Nanobody design against a Brucella thioesterase-like protein

The target was a thioesterase-like superfamily protein from Brucella, possibly a single domain of it: MGHVNNAVYLRWVQEAVISYWQAKSSIENQAQLLWVALKHEISYHAPLFLNDSVEALVTATGMKGSRAFFTTTIKRSDDVATEVNSSWCCVDAETRRPRRIDENIARIFLPG

The starting nanobody, numbered sequentially rather than by an antibody scheme, was: QVQLVESGGGLVQAGGSLRLSCAASGSIGSILIMGWYRQAPGKERELVAAITGGGSTAYADSVKGRFTISRDNAKNTVYLQMNSLKPEDTAVYYCNFQLLVDRGGLPSQEAYWGKGTPVTVSS

Modelled complex:
């Protein structure tokens, strides 16, 4: 039918959040940390079709301990088609264990 | 499945040079960042240099001006040119690739490490 498959939304969200991290973080932080998705809650407001031109806007909504929370809004033009609330775990790239998010990192994403 | 192959370590006199290389093979997906770390005896592993998929670099202060990280995208290989070596550079050097790989149809951020290559700088 031309509708975007639900799994494609998950792909977009994961790519968008990782790209957001890379765009805002220092190279040193990118080298030392990685992120594991824990949960996505997807609200479908309008269907998207394969030929639609879409944008994803990622906003950090909180960081606590080793966890970060993001809202990804998937838009077609100015209309919100899908909203995704996600939680992620910050992982030390060497030990592969959860690592506390430093306040310097939190301030980059949650200025306020 | 990703495999990292390292080469270039060894014994060198102070003031000398070495070039480390690390190649990734297998289904590597997209390279997010590549780096070199080192661990001297009794110390924590530390970042030496990193290079992003887009070519931006960062260096530890202790190696700036002496070490150069570079890459060959066609070979999925990262290099560390180490000049003006000092005894303090003695360590096991590890390469690291962070990749965006396809796991069951979804992109997954994954880190892969080499086994390490020892570098000894004698006075």
């Amino acid at each position: 039918m031309g509708h975007v498959n639900n799994a494609v939304y998950l792909r977009w969200v994961q790519e968008a959040v990782i790209s957001y991290w890379q765009a805002k973080s220092s190279i040193e932080n990118q080298a030392q940390l990685l992120w594991v998705a824990l949960k996505h809650e997807i609200s479908y407001h309008a269907p998207l079709f394969l030929n639609d031109s879409v944008e994803a806007l990622v906003t950090a909504t909180g960081m606590k301990g080793s966890r970060a929370f993001f809202t990804t809004t998937i838009k077609r033009s100015d209309d919100v088609a899908t909203e995704v609330n996600s939680s992620w775990c910050c992982v030390d790239a060497e030990t592969r264990r959860p690592r506390r998010i430093d306040e310097n990192i939190a301030r980059i994403f949650l200025p306020g | 499945q990703v495999q990292l192959v390292e080469s270039g370590g060894g014994l060198v006199q102070a003031g000398g040079s070495l070039r480390l290389s690390c190649a990734a093979s297998g289904s590597i997906g997209s390279i997010l960042i590549m780096g070199w770390y080192r661990q001297a005896p009794g110390k924590e592993r530390e970042l030496v240099a990193a290079i992003t998929g887009g070519g931006s670099t960062a260096y530890a202060d202790s190696v700036k001006g002496r070490f150069t990280i570079s890459r060959d995208n066609a070979k999925n290989t990262v290099y560390l040119q180490m000049n003006s070596l000092k005894p303090e550079d003695t360590a096991v050097y590890y390469c690291n690739f962070q990749l965006l790989v396809d796991r069951g149809g979804l992109p997954s951020q994954e880190a892969y490490w080499g086994k390490g290559t020892p570098v000894t700088v004698s006075s």

All structures and effects on binding described here were computed, not measured.

The first candidate changed binder leucine 32 to phenylalanine, alanine 50 to valine and leucine 106 to valine. Leu32 had rested against target Gln22, Ala50 had grazed target Ile27 and Ala31, and Leu106 had touched target Leu10. The combination was predicted to be severely damaging. The model could not place the nanobody reliably, leaving the cause unclear, and the starting design remained the reference.

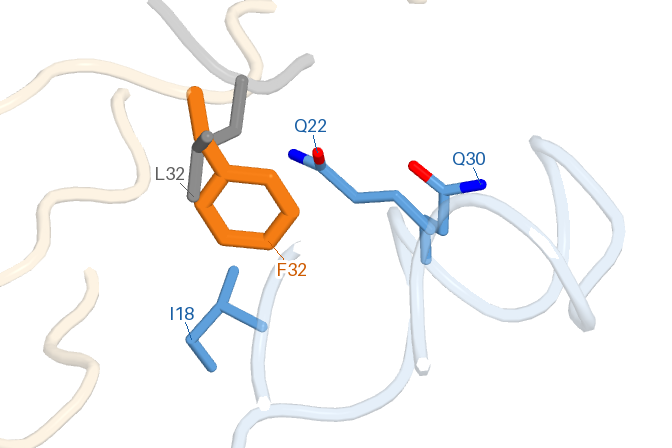
Leucine 32 to phenylalanine near target Ile18, Gln22 and Gln30, with the old side chain gray, the new one orange and target residues blue. Each close-up shows one of several predicted models, with close polar atoms joined by dashes; the text goes by what most predictions agree on, which may be fewer bonds.

The next changed serine 30 to arginine, alanine 58 to valine and proline 107 to leucine. Ser30 had no stable partner, Ala58 met target Ile27, and Pro107 lay against target Arg11, Gln14 and Glu15. Predicted binding was improved, and all three changes entered the reference. Arg30 formed a salt bridge with target Glu15, despite sitting near the positive Arg11, and Val58 reached target Glu28 as well as Ile27. Leu107 kept proline's contacts and added a backbone hydrogen bond with target Ala37, while binder Leu106 now touched Ala37 too. Leucine has the backbone NH that proline lacks, which may have let CDR3 pair with this target strand, although no change was tested alone.

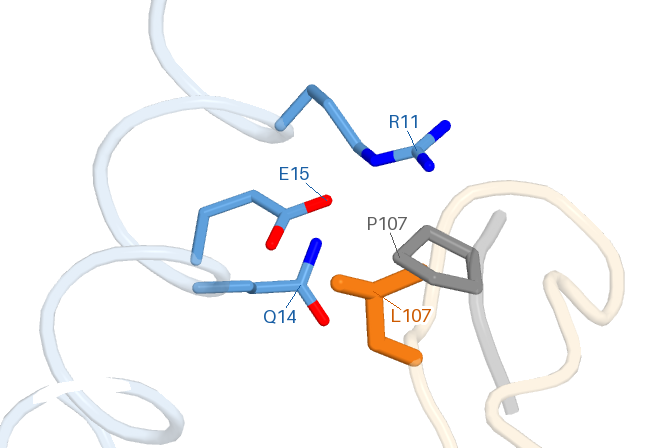
Proline 107 to leucine beside target Arg11, Gln14 and Glu15, with the old binder superimposed on the new pose.

Serine 56 to glutamine was then paired with leucine 106 to isoleucine. Ser56, in CDR2, had skimmed target Ile27, and Leu106 had rested on target Ala37. The candidate was far inferior by the score. Gln56 gained nothing, Ile106 met target Leu10 instead of Ala37, and binder Gly105 lost its backbone hydrogen bond to target Gln14. Branching next to the backbone may have unsettled the loop.

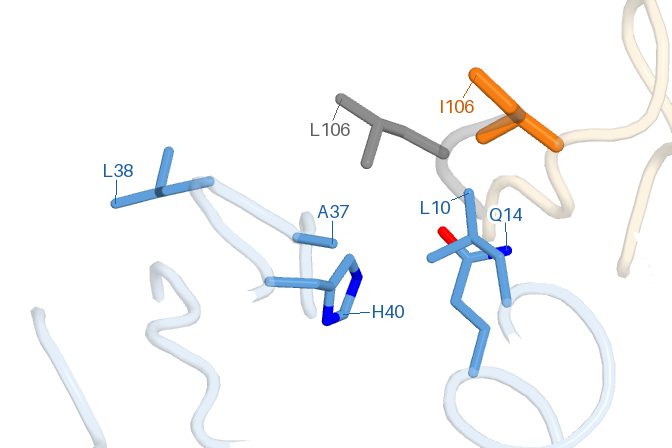
Leucine 106 to isoleucine among target Leu10, Gln14, Ala37, Leu38 and His40.

Another candidate changed glycine 105 to methionine and glutamine 109 to tyrosine. Gly105 had bonded to target Gln14. Gln109 had touched target Ile18, Leu34 and Trp35, hydrogen bonding to the Trp35 backbone through both its main chain and its side chain. By the model, this nanobody was much less likely to bind. No dependable complex emerged, possibly because the loop needed glycine's flexibility or glutamine's amide.

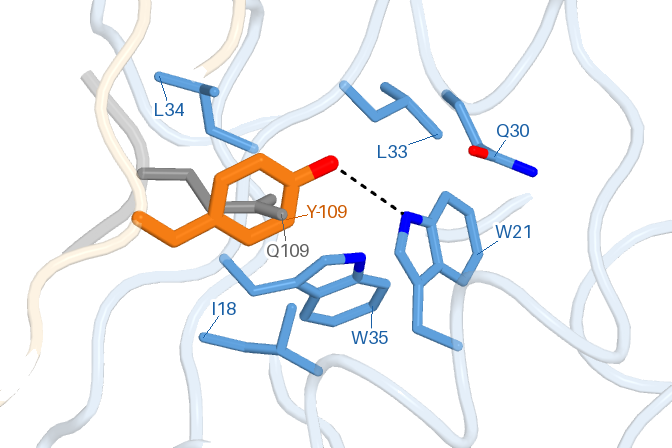
Glutamine 109 to tyrosine with target Ile18, Trp21, Gln30, Leu33, Leu34 and Trp35.

Valine 101 to arginine, arginine 103 to glutamate and leucine 107 to proline came next. Only Leu107 had steady contacts, with target Arg11, Gln14, Glu15 and Ala37. Predicted binding was sharply reduced. Neither new charge found a partner, Pro107 lacked the backbone bond to Ala37, and binder Arg30 lost its salt bridge. This fitted the idea that position 107 benefited from a backbone NH, though the charge changes may also have mattered.

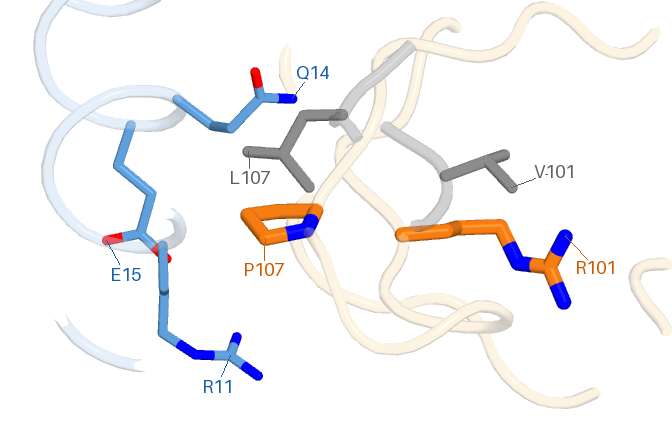
Leucine 107 to proline and valine 101 to arginine, with target Arg11, Gln14 and Glu15.

The following candidate changed isoleucine 33 to proline, serine 56 to alanine and serine 108 to threonine. Ile33 had contacted target Gln30, Ser56 had brushed target Ile27, and Ser108 had sat against target Val36. The set was predicted to be highly damaging. Its placement was too uncertain to read, but proline might have distorted CDR1, or threonine crowded the strand pairing.

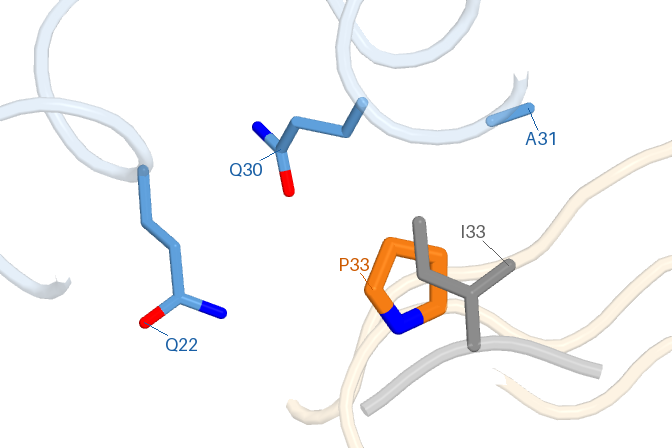
Isoleucine 33 to proline near target Gln22, Gln30 and Ala31.

Threonine 57 to lysine was combined with glutamine 109 to tryptophan. Thr57 had only grazed target Ile27, whereas Gln109 had gripped the target strand at Trp35. The pair scored far below the reference. Lys57 stayed peripheral. Trp109 kept the packing and reached target Trp21, but both kinds of hydrogen bond to Trp35 disappeared, suggesting that extra aromatic surface could not replace them.

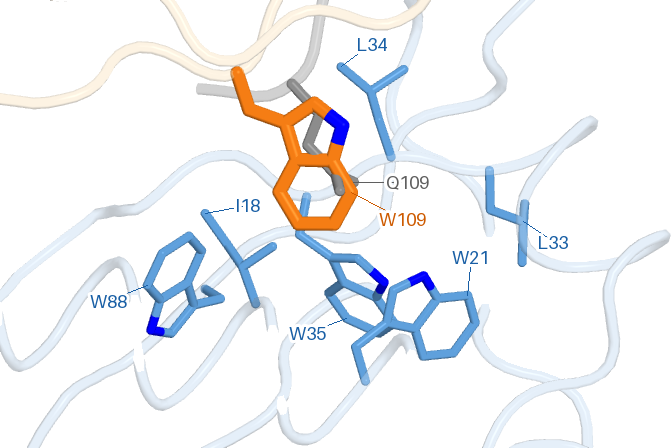
Glutamine 109 to tryptophan among target Ile18, Trp21, Leu33, Leu34, Trp35 and Trp88.

A further candidate changed arginine 30 to methionine, glycine 105 to aspartate and leucine 106 to isoleucine. The old residues had engaged target Glu15, Gln14 and Ala37, respectively. The model made binding much less likely and settled on no clear arrangement. Methionine could not form Arg30's salt bridge, but that loss could not be separated from the two CDR3 changes.

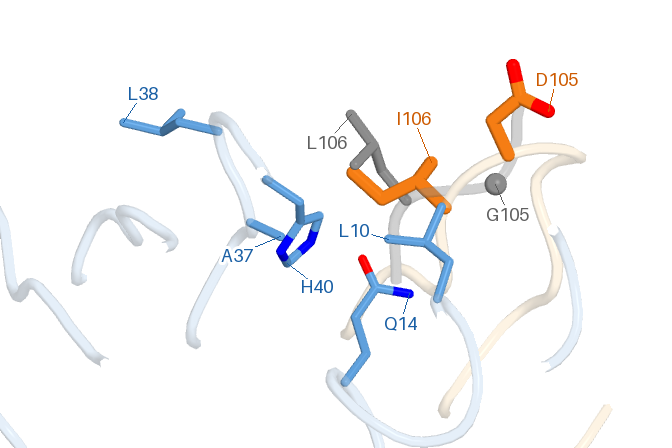
Leucine 106 to isoleucine and glycine 105 to aspartate, with target Leu10, Gln14, Ala37, Leu38 and His40.

Glycine 105 to leucine and leucine 106 to phenylalanine altered the same neighbors of target Gln14 and Ala37. Predicted binding was reduced. Leu105 merely skimmed target Ala7, Leu10 and Arg11, and Phe106 only brushed Gln14. With both original contacts gone, the larger side chains seemed to have kept the loop from seating closely.

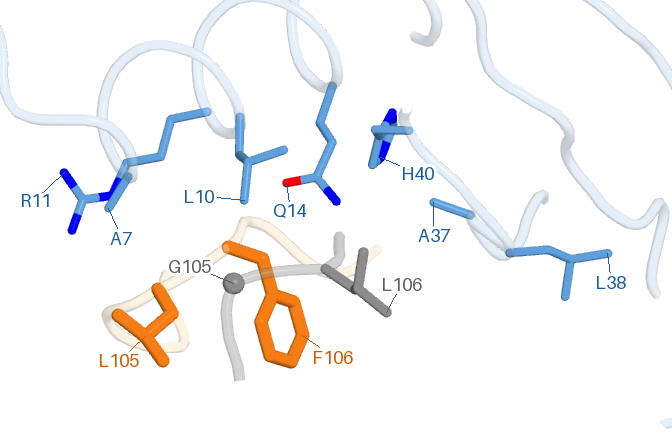
Leucine 106 to phenylalanine and glycine 105 to leucine, with target Ala7, Leu10, Arg11, Gln14, Ala37, Leu38 and His40.

Leucine 106 to glutamine was tried with glutamine 109 to tryptophan, replacing residues that held the target strand at Ala37 and Trp35. Together they were predicted to be very damaging. The model found no convincing binding mode, perhaps because a hydrophobic contact and a polar anchor were disturbed at once.

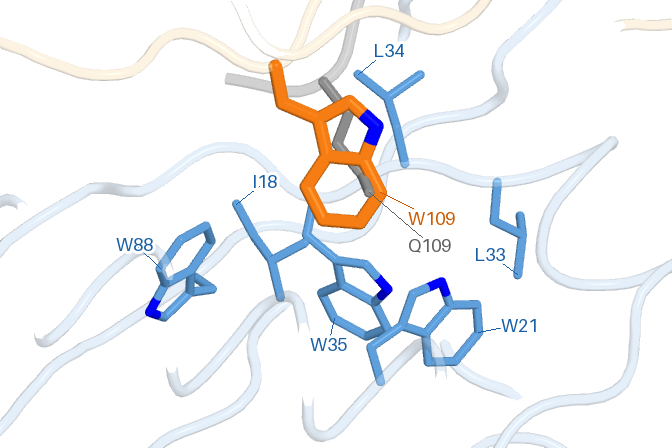
Glutamine 109 to tryptophan beside target Ile18, Trp21, Leu33, Leu34, Trp35 and Trp88.

Next came serine 56 to aspartate, threonine 57 to valine and leucine 106 to tyrosine. The first two had lain at the fringe of target Ile27, and Leu106 against target Ala37. This candidate was greatly inferior by the score. Asp56 and Val57 remained marginal, while Tyr106 met target Gln14 instead of Ala37 and binder Gly105 lost its hydrogen bond. As with phenylalanine, the ring may have fitted poorly where leucine had sat.

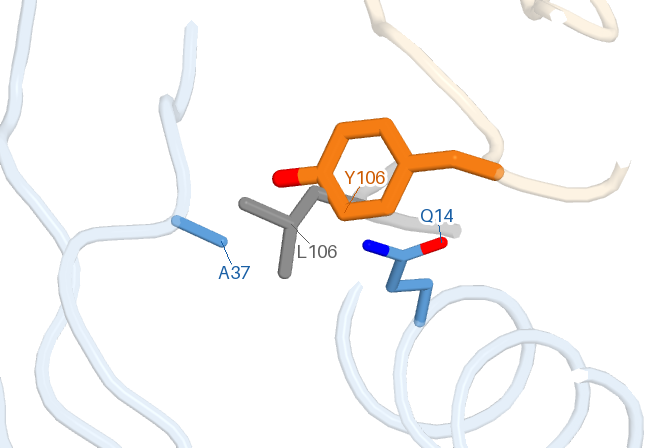
Leucine 106 to tyrosine near target Gln14 and Ala37, with the old binder superimposed on the new pose.

Another set changed arginine 30 to glycine, leucine 32 to isoleucine and valine 58 to isoleucine. Arg30 had paired with target Glu15, Leu32 had lightly touched target Gln22, and Val58 had covered target Ile27 and Glu28. The nanobody was less likely to bind, by the model. Both isoleucines kept their predecessors' contacts, but Gly30 had none and binder Leu107 lost touch with Glu15. Weaker engagement of that glutamate was the likeliest explanation.

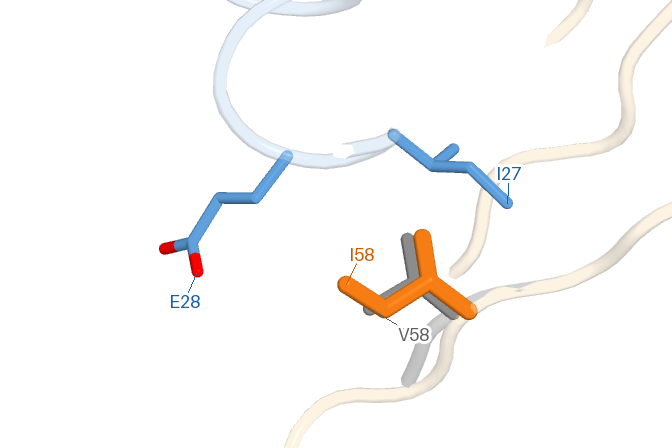
Valine 58 to isoleucine beside target Ile27 and Glu28.

In CDR1, leucine 32 to aspartate accompanied isoleucine 33 to serine. Leu32 had grazed target Gln22, and Ile33 had leaned on target Gln30. Predicted binding fell steeply. Asp32 gained no partner, Ser33 made no lasting contact, and binder Gln109 lost its packing against target Trp35. Two small polar residues probably left too little hydrophobic surface facing this target helix.

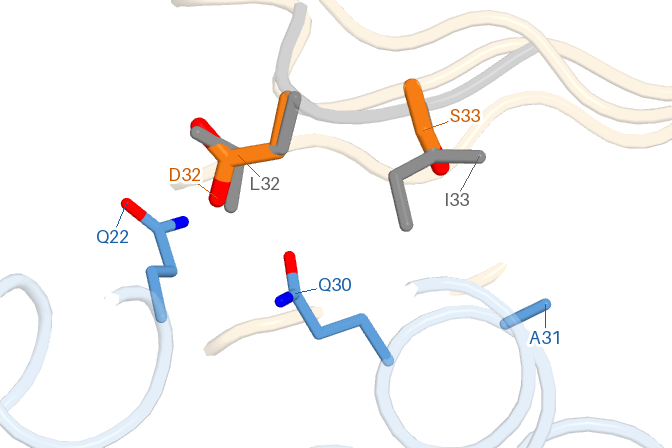
Leucine 32 to aspartate and isoleucine 33 to serine, with target Gln22, Gln30 and Ala31.

The next candidate changed isoleucine 33 to proline, threonine 57 to tyrosine and alanine 111 to arginine. Ile33 had met target Gln30, Thr57 had skimmed target Ile27, and Ala111 had touched target Ala93 and bonded through its backbone to target Arg96. The result was inferior by the score. Pro33 made only glancing contacts and Tyr57 no steady ones. Arg111 lost the Arg96 bond and bonded instead to the backbone of target Ala31, which binder Tyr37 no longer held. The long side chain may have displaced an existing interaction rather than adding one.

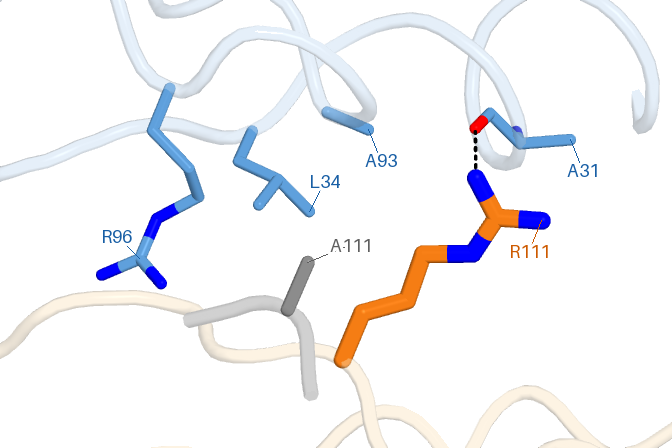
Alanine 111 to arginine with target Ala31, Leu34, Ala93 and Arg96.

Leucine 32 to isoleucine, serine 56 to tyrosine and glutamate 110 to glutamine changed residues that had only brushed target Gln22, Ile27 and Leu34, respectively. The model rated binding far less likely. Tyr56 now lay against Ile27 and the other two stayed peripheral, so the contacts did not explain the drop.

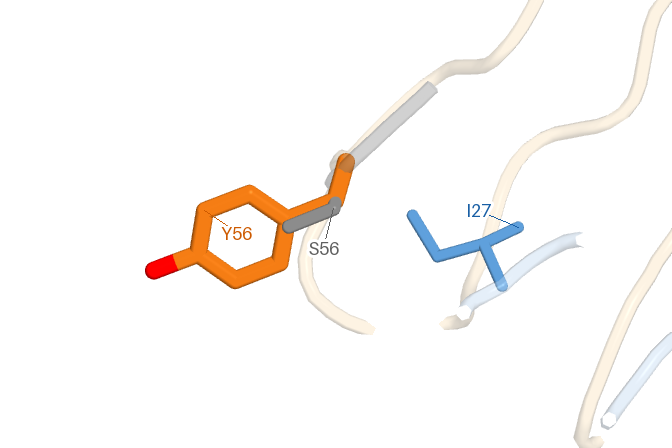
Serine 56 to tyrosine beside target Ile27.

Leucine 32 to isoleucine was also paired with isoleucine 33 to leucine. Leu32 had skimmed target Gln22, and Ile33 had contacted target Gln30. The swap was predicted to be advantageous, and both changes passed into the reference. Ile32 remained marginal, but Leu33 reached target Ala31 as well as Gln30. Binder Leu47 also met Ala31, and Leu106 extended to target Leu38. Leucine's shape may have suited the helix better, although neither change was isolated.

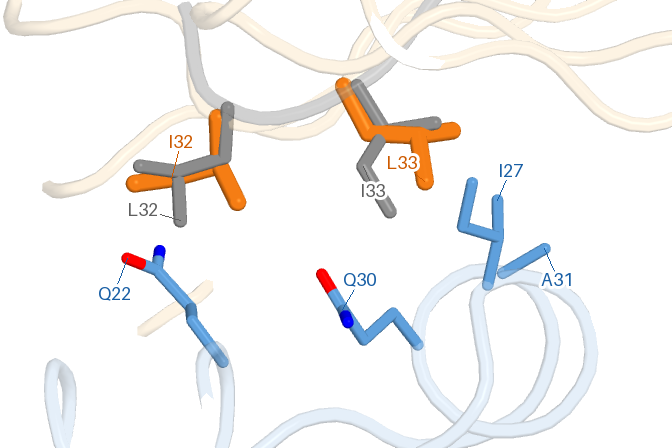
Isoleucine 33 to leucine and leucine 32 to isoleucine, with target Gln22, Ile27, Gln30 and Ala31.

Leucine 106 to alanine was then combined with leucine 107 to histidine. Leu106 had covered target Ala37 and Leu38, while Leu107 had touched target Arg11, Gln14 and Glu15 and paired with the Ala37 backbone. Predicted binding was greatly reduced. Ala106 only grazed Gln14, and His107 added a hydrogen bond to it but lost the other partners. Salt bridges from binder Arg30 to Glu15 and binder Asp102 to Arg11 also vanished, suggesting that the leucines had helped position the surrounding loops.

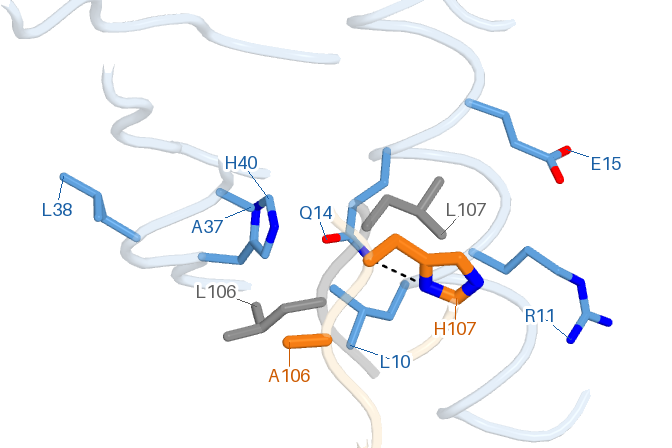
Leucine 107 to histidine and leucine 106 to alanine, with target Leu10, Arg11, Gln14, Glu15, Ala37, Leu38 and His40.

Serine 108 to valine and glutamine 109 to arginine replaced the residues facing target Val36 and bonding to target Trp35. The candidate was far inferior by the score, and no trustworthy complex was obtained. Added bulk along the strand, or a charge beside target Ile18 and Leu34, could have been responsible.

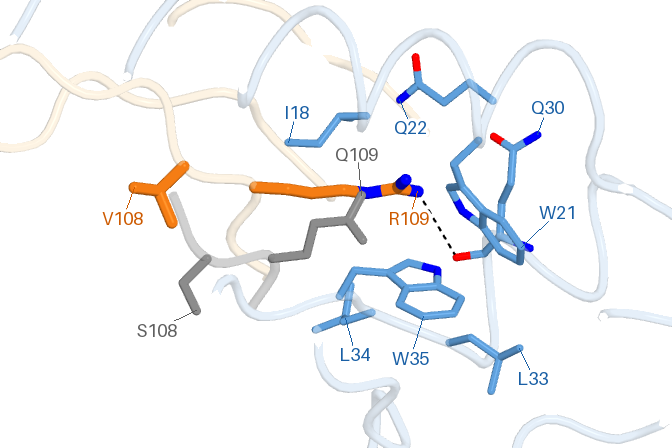
Glutamine 109 to arginine and serine 108 to valine, with target Ile18, Trp21, Gln22, Gln30, Leu33, Leu34 and Trp35.

The best design carried Arg30, Ile32, Leu33, Val58 and Leu107. It was far superior to the start by the score, and its interface was confidently predicted. Its sequence was: QVQLVESGGGLVQAGGSLRLSCAASGSIGRIILMGWYRQAPGKERELVAAITGGGSTVYADSVKGRFTISRDNAKNTVYLQMNSLKPEDTAVYYCNFQLLVDRGGLLSQEAYWGKGTPVTVSS

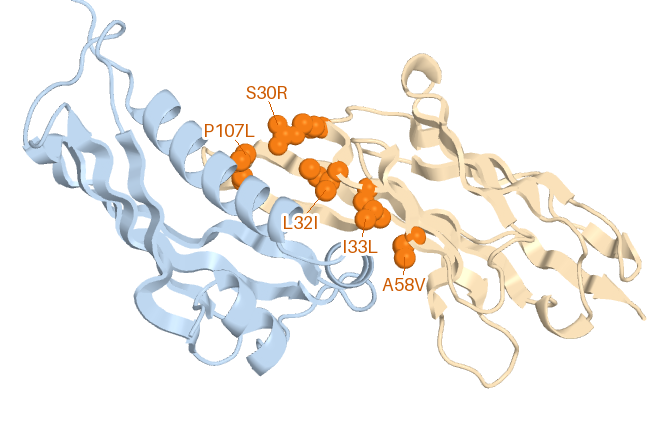
The whole final complex, with the target pale blue, the binder pale orange and side chains that differ from the start as orange spheres.

The predictions favored a CDR3 lying along the target strand from Leu34 to Leu38. That meant a flexible glycine at binder position 105, leucine at 106 against the strand, leucine with its backbone NH at 107, a small serine at 108, and glutamine at 109 to bond with target Trp35. Binder Arg30 and Asp102 complemented target Glu15 and Arg11, and binder Leu100 covered target Ile18.

Around target Ile27 to Ala31, the model preferred aliphatic side chains such as binder Leu33, Leu47 and Val58, supported by Thr52 and by hydrogen bonds from Tyr37 and Gln98. Binder Arg45, Ala111 and Trp113 held the target loop at Ala93, Glu94 and Arg96. The predictions argued against proline at 107, other residues at 105, 106, 108 or 109, small polar residues at 32 and 33, and removal of Arg30. No candidate altering 56 or 57 improved either. Because changes always came in groups, these preferences were inferences rather than isolated effects.